The binder covers a stretch of β-strands and adjoining loops on hydroxyisourate hydrolase from Pseudomonadota. This surface is largely hydrophobic and aromatic in the middle, with histidines and an arginine along one edge. Every structure and outcome here comes from a computational model, so the effects are plausible but have not been measured.

Target: MATISSHILDSVRGNHAQGIRVDCFRKENADAGAVAPIFSVFADASGRISETVEFDPESDQQFELVFYVAEYFAAFADNVETLQIMPEIVVRVALPEPDTRYHLPLVLSPHSYTLWWSGVPSI

Starting design: MTREQRIDVAISLRLARIFARLTAAAQAGDRAGMERHEAEARAVARKHRDRPKPNRIFELLWEDWQSQ

Predicted starting complex, target first:
């Protein structure tokens, strides 16, 4: 088992992105439409997700995370953009080690984002 | 977006990039770089602390950083 976590922040409102939907698919199933995601969650009151995924040593451990950006911003009455060419952010990740937490902070706006892996080597 | 919203986006994305560099410095064992990036992030937050609507991005990213 491995853990995928994120802290999603809304750069327009300067606060957490509570309620943004995040889906996770295995890479081989990412375009399949008819296959259910491994998880489908909404970021909590602090803009966070933390979900476990099955670690299969016989697979390449590649996943796609889908952050539904346009859906999130559309929920606000002030609708800050009318042209949305980035309706979702798709991030492919490789999780080589079991029993590991992979934390991926995300700061987003309707037209740009910054995502990084916040792993820190043990010293 | 309004002008104030564009300013908040710029502040927030700048802070995100600083925290990504902080992470890279930590991964490299660069303690002087870590101190420099923390100071830069705090300076950005201090410069904008008097906004009519609070921008909490530094607070939230710092909390996240400390929980690592």

The binder is a 68-residue minibinder. Its first helix runs from the target's S11 and V12 across V107 and W116, while its third lies over the target's L9, G14 and H103. Edited residues are always the binder's, and the partners they touch are the target's.

Round 1 makes F19G, removing a first-helix ring that rests on the target's W116. What this edit produces is much weaker predicted binding. Glycine hardly reaches W116, and the binder's L13 and L61 lose their contacts with the target's Y113 and V107. The ring probably helps cover the tryptophan, and glycine may also loosen the helix.

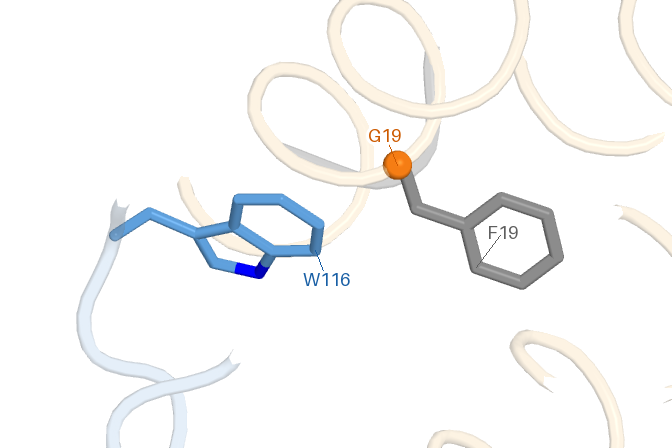
F19G beside the target's W116; in close-ups the old side chain is gray, the new one orange and target residues blue. Here and below, any dashes link polar atoms that lie close in one sampled model; the description keeps to bonds found in a majority of the models.

Round 2 combines A16D+I57V+D64E. A16 sits against the target's V107, T114 and W116, I57 against L9 and G14, and D64 against H7, H103 and R48. If these edits go ahead, the best design so far is expected to remain much the better binder. The pose shifts, and D16 hydrogen-bonds to the target's S11, S109 and S112 instead. V57 keeps its partners, and E64 keeps the salt bridge to R48. A charge on the hydrophobic patch is a plausible cause, though not an isolated one.

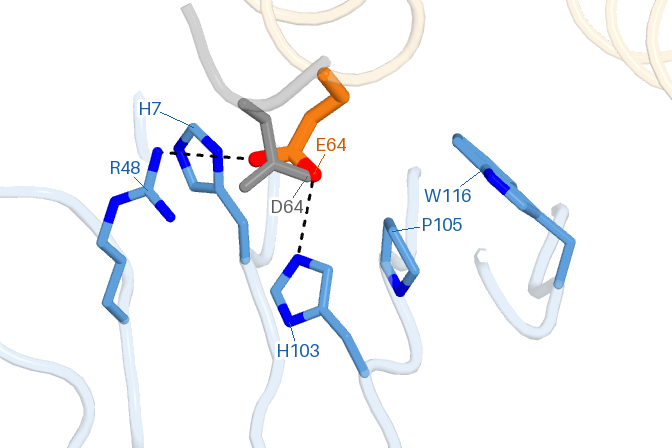
D64E with the target's H7, R48, H103, P105 and W116.

Round 3 tries M1F at the binder's N-terminus, where methionine touches the target's V12. The short version: likely much worse binding. Phenylalanine keeps V12 and adds the target's V80, P110 and H111. These contacts do not explain the loss, and they show that touching more surface need not help.

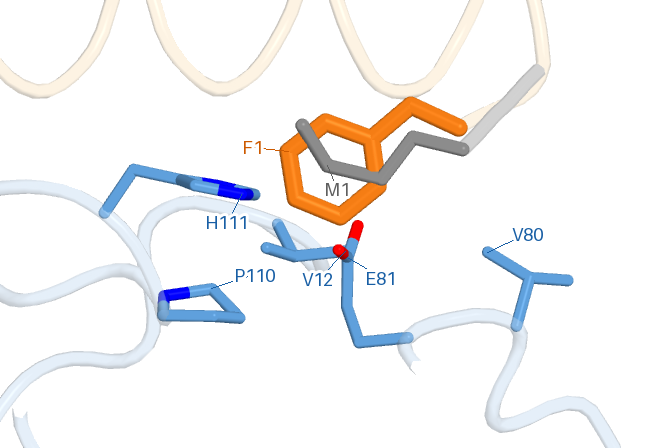
M1F with the target's V12, V80, E81, P110 and H111.

Round 4 changes the first helix with V9L+L13Y+A16K. V9 nestles against the target's S11, V12 and S109, L13 meets Y113, and A16 faces V107, T114 and W116. In the model, this binder greatly underperforms the best design so far. It finds no reliable placement, so new contacts cannot be read. Enlarging all these side chains together may keep the helix from seating.

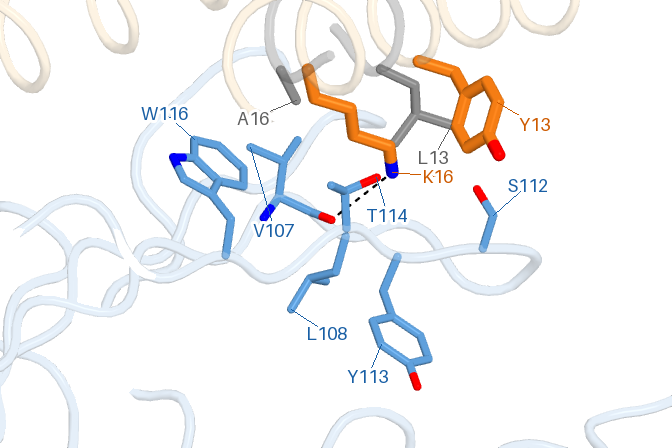
A16K and L13Y with the target's V107, Y113, T114 and W116.

Round 5 tests A16Q+E63D+D64E. A16 lies on the patch around the target's V107, E63 grazes R48, and D64 forms a salt bridge with that arginine. Relative to the best design so far, the set seems to strongly disfavor complex formation in the model. Q16 keeps alanine's partners, but the binder's F19 leaves the target's W116. D63 has no lasting contact, and E64 holds the histidines without the salt bridge. Crowding at 16 or extra length at 64 could be responsible.

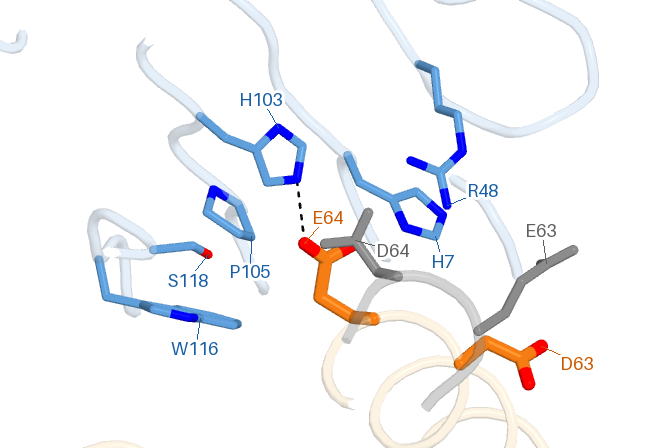
D64E and E63D with the target's H7, R48, H103 and P105.

Round 6 makes Q5N+D8V+Q27K, toward the ends of the first helix. Q5 touches the target's V12 and hydrogen-bonds to D78, D8 brushes S11 and V12, and Q27 hydrogen-bonds to the backbone of G119 and touches P121. What these edits produce is essentially unaltered predicted binding, and they are not kept. N5 loses its partners, V8 stays marginal, and K27 retains the G119 bond while leaning on W117. The binder's K53 gains contacts around the target's R13, perhaps offsetting hydrogen bonds lost at S11 and G14.

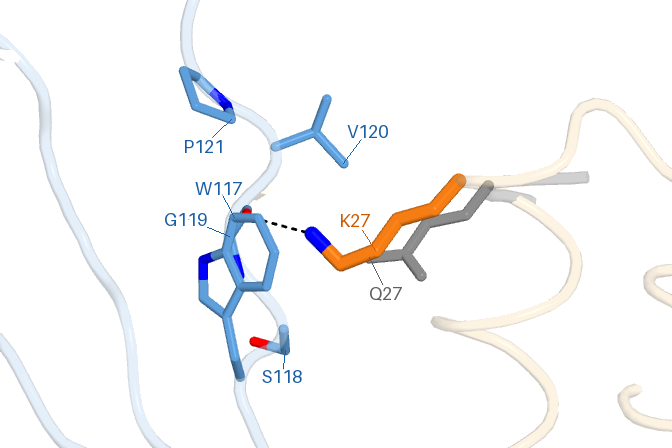
Q27K with the target's W117, G119 and P121.

Round 7 brings M1L+D8I+R56F. M1 touches the target's V12, D8 skims S11 and V12, and R56, in the third helix, hydrogen-bonds to N15 and through its backbone to G14. With these edits, the best design so far is predicted to stay far ahead. L1 adds the target's H111, I8 remains marginal, and F56 merely rests on N15. Losing the hydrogen bonds at 56 and those to the target's S11 may contribute, but no edit can be singled out.

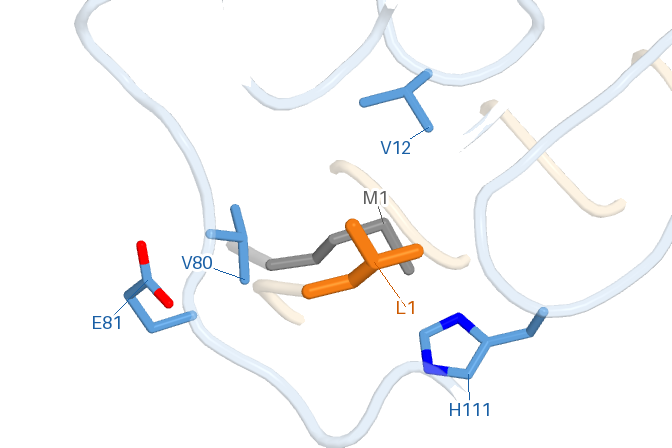
M1L with the target's V12, V80, E81 and H111.

Round 8 tests D8W alone, where aspartate only grazes the target's S11 and V12. In short, binding is likely much worse. Tryptophan makes no better contact, and the binder's L61 slips off the target's V107. The contacts offer little explanation. Since valine here was part of a neutral set, losing the charge seems an insufficient reason.

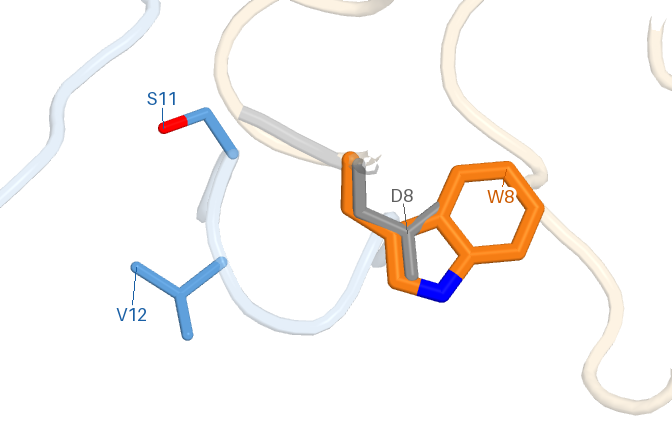
D8W with the target's S11 and V12.

Round 9 combines L13R+P54G+I57F. L13 rests on the target's Y113, P54 lightly touches R13 and G14, and I57 covers L9 and G14. The binder bearing these edits underperforms the best design so far in the prediction. R13 of the binder only brushes the target's S112 and T114, G54 makes no stable contact, and F57 spreads onto S11 and V107. Hydrogen bonds to the target's S11 and D78 disappear. Trading hydrophobic packing at 13 for a charge may outweigh the ring's added reach.

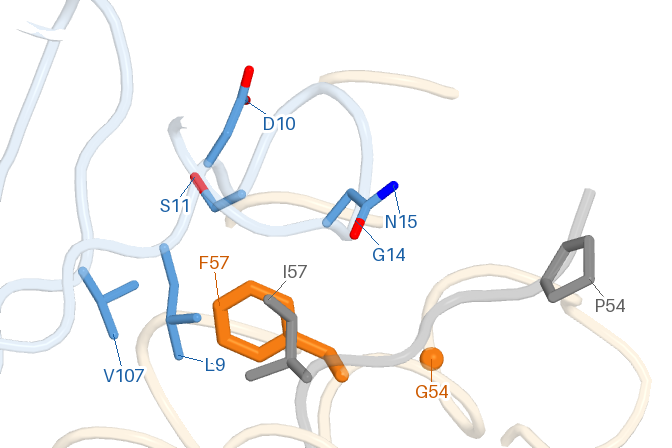
I57F and P54G with the target's L9, S11, G14 and V107.

Round 10 tries V9H+S12K+Q27M. The binder's V9 and S12 both touch and hydrogen-bond to the target's S11, and Q27 bonds to the G119 backbone. The set is predicted to strongly disfavor complex formation relative to the best design so far. The model cannot settle on a bound position. Larger residues at 9 and 12 plausibly crowd the close approach to the target's S11, echoing the earlier set with leucine at 9.

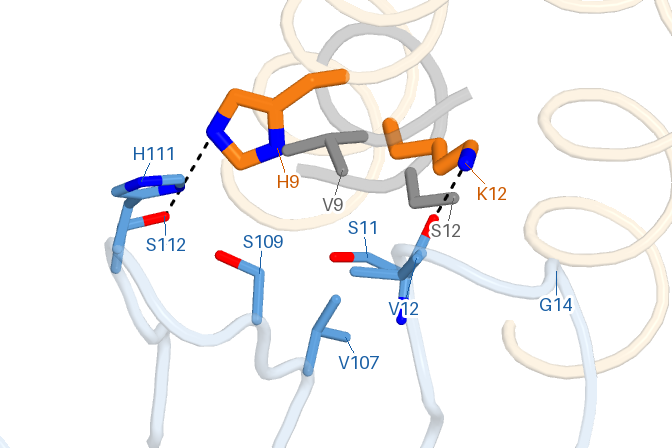
V9H and S12K with the target's S11, V12 and S109.

Round 11 makes V9G, removing the side chain that fits against the target's S11, V12 and S109. What it produces is weaker predicted binding. Glycine scarcely touches S11, and the binder's Q5 and S12 lose their hydrogen bonds to the target. Together with the leucine and histidine sets, this suggests a site that needs filling but has little spare room.

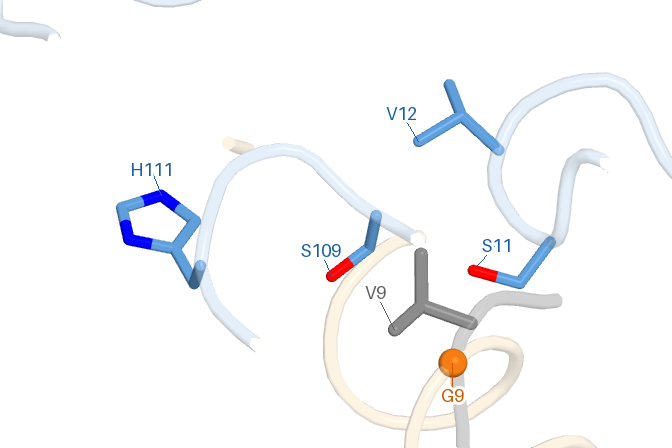
V9G with the target's S11, V12, S109 and H111.

Round 12 tests D64L, replacing the third-helix aspartate that engages the target's H7, H103 and R48. If the edit goes ahead, the best design so far is expected to be the better binder by a wide margin. Leucine touches the target's H103 and P105, but the salt bridge, the hydrogen bond and the H7 contact are gone. This polar edge apparently wants a carboxylate, and the glutamate sets hint that length matters too.

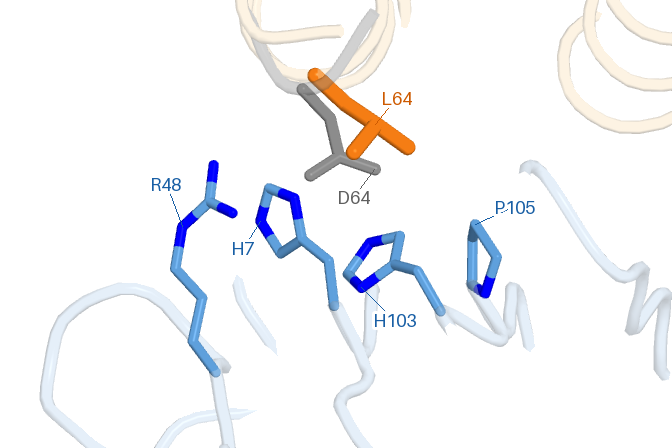
D64L with the target's H7, R48, H103 and P105.

Round 13 makes L13M, where leucine touches the target's Y113. The short version: likely better binding, and this becomes the best design so far. Methionine keeps Y113 and also reaches the target's V107 and L108. Its flexible, unbranched chain probably follows this hydrophobic surface without tyrosine's bulk or arginine's charge.

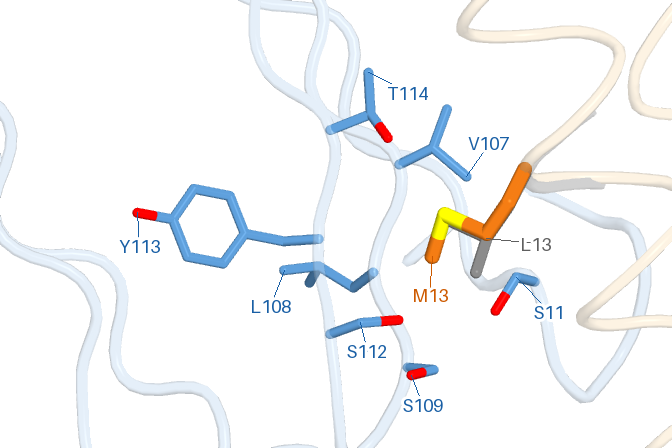
L13M with the target's V107, L108 and Y113.

Round 14 adds A41G+R49P+W65F, in the second helix, a loop and the third helix. None of these residues consistently touches the target in the L13M design, although W65 met the target's V120 at the start. The edited binder outperforms the best design so far in the model, and the whole set is carried forward. The new residues also stay off the target, but the binder's T23 gains packing and a hydrogen bond with the target's W116, and its K53 meets the target's R13. Some contacts near the N-terminus are lost. The benefit may come indirectly through the binder's shape, and no single edit can be credited.

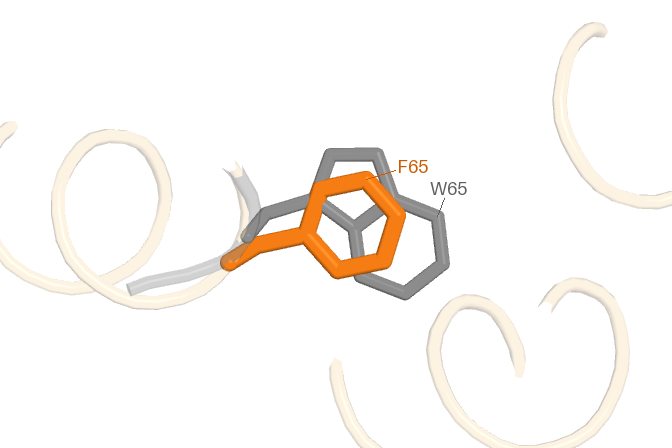
W65F, with no target residue close enough to be drawn.

Round 15 tries Q5K+A20M+L61I. Q5 now only skims the target's V12, A20 rests on W116, and L61 spans L9 and W116. Relative to the best design so far, these edits seem to disfavor complex formation in the model. K5 gains a salt bridge with the target's D78, and M20 and I61 keep their partners. However, the binder's F19 loses its packing on W116 and T23 its hydrogen bond. Reshaping the side chains around the tryptophan may cost more than the salt bridge returns.

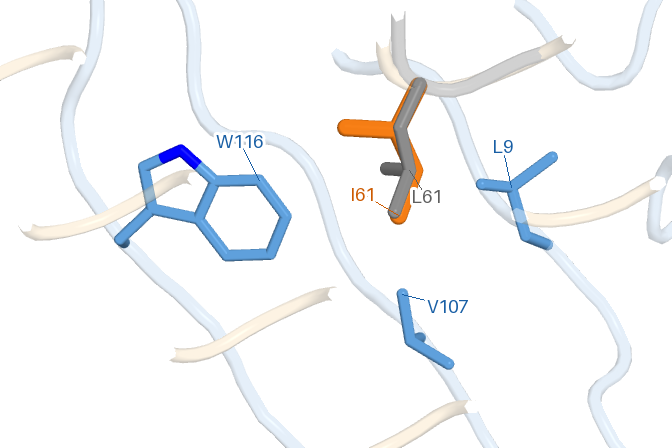
L61I with the target's L9, V107 and W116.

Round 16 tests Q27M alone, where glutamine hydrogen-bonds to the backbone of the target's G119. What it produces is about the same predicted binding, so glutamine stays. Methionine exchanges that bond for packing on the target's W117 and S118. The position appears tolerant, which points to the other edits as the likelier trouble in round 10.

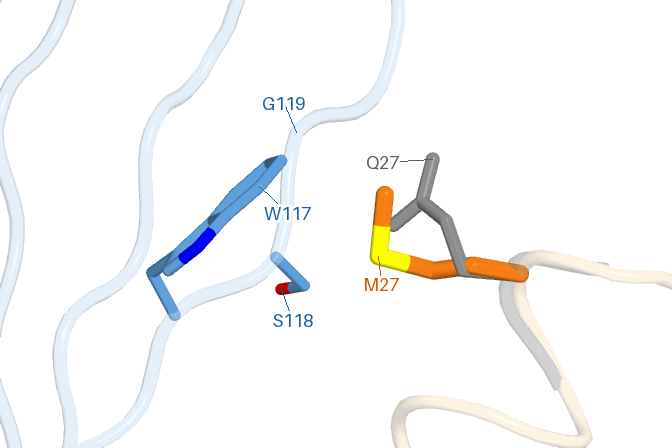
Q27M with the target's W117, S118 and G119.

The best design overall carries L13M+A41G+R49P+W65F. It is predicted to bind far better than the start, with a confidently modelled interface.

Final design: MTREQRIDVAISMRLARIFARLTAAAQAGDRAGMERHEAEGRAVARKHPDRPKPNRIFELLWEDFQSQ

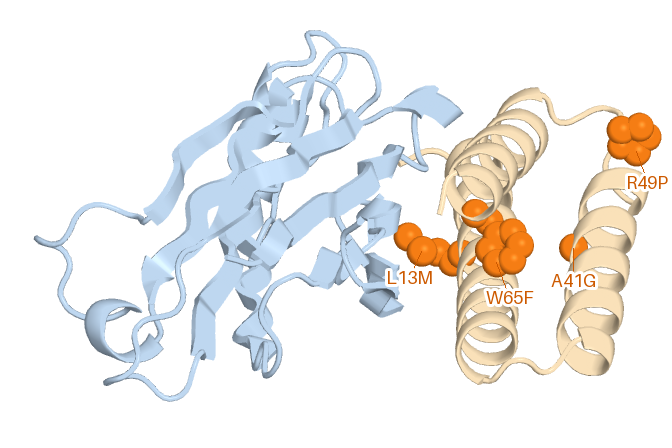
The final complex, with the target pale blue, the binder pale orange and side chains that differ from the start as orange spheres.

The predictions favor a closely fitted hydrophobic center. The target's W116 is covered by the binder's A16, F19, A20, T23 and L61, with the strongest evidence for keeping the ring at 19. The target's V107, L108 and Y113 suit methionine at 13, and its L9 is met by the aliphatic I57, L60 and L61. Valine at 9 suits the site by the target's S11, while aspartate at 64 suits H7, H103 and R48. Position 27 accepts polar or hydrophobic side chains.

The predictions argue against glycine at 9 or 19, leucine at 64, phenylalanine at 1 and tryptophan at 8. Larger residues at 9 and larger or charged ones at 16 also look risky, though that evidence comes only from combined edits. Above all, the model favors keeping the packing around the target's W116 and the charge pairing at its R48 intact.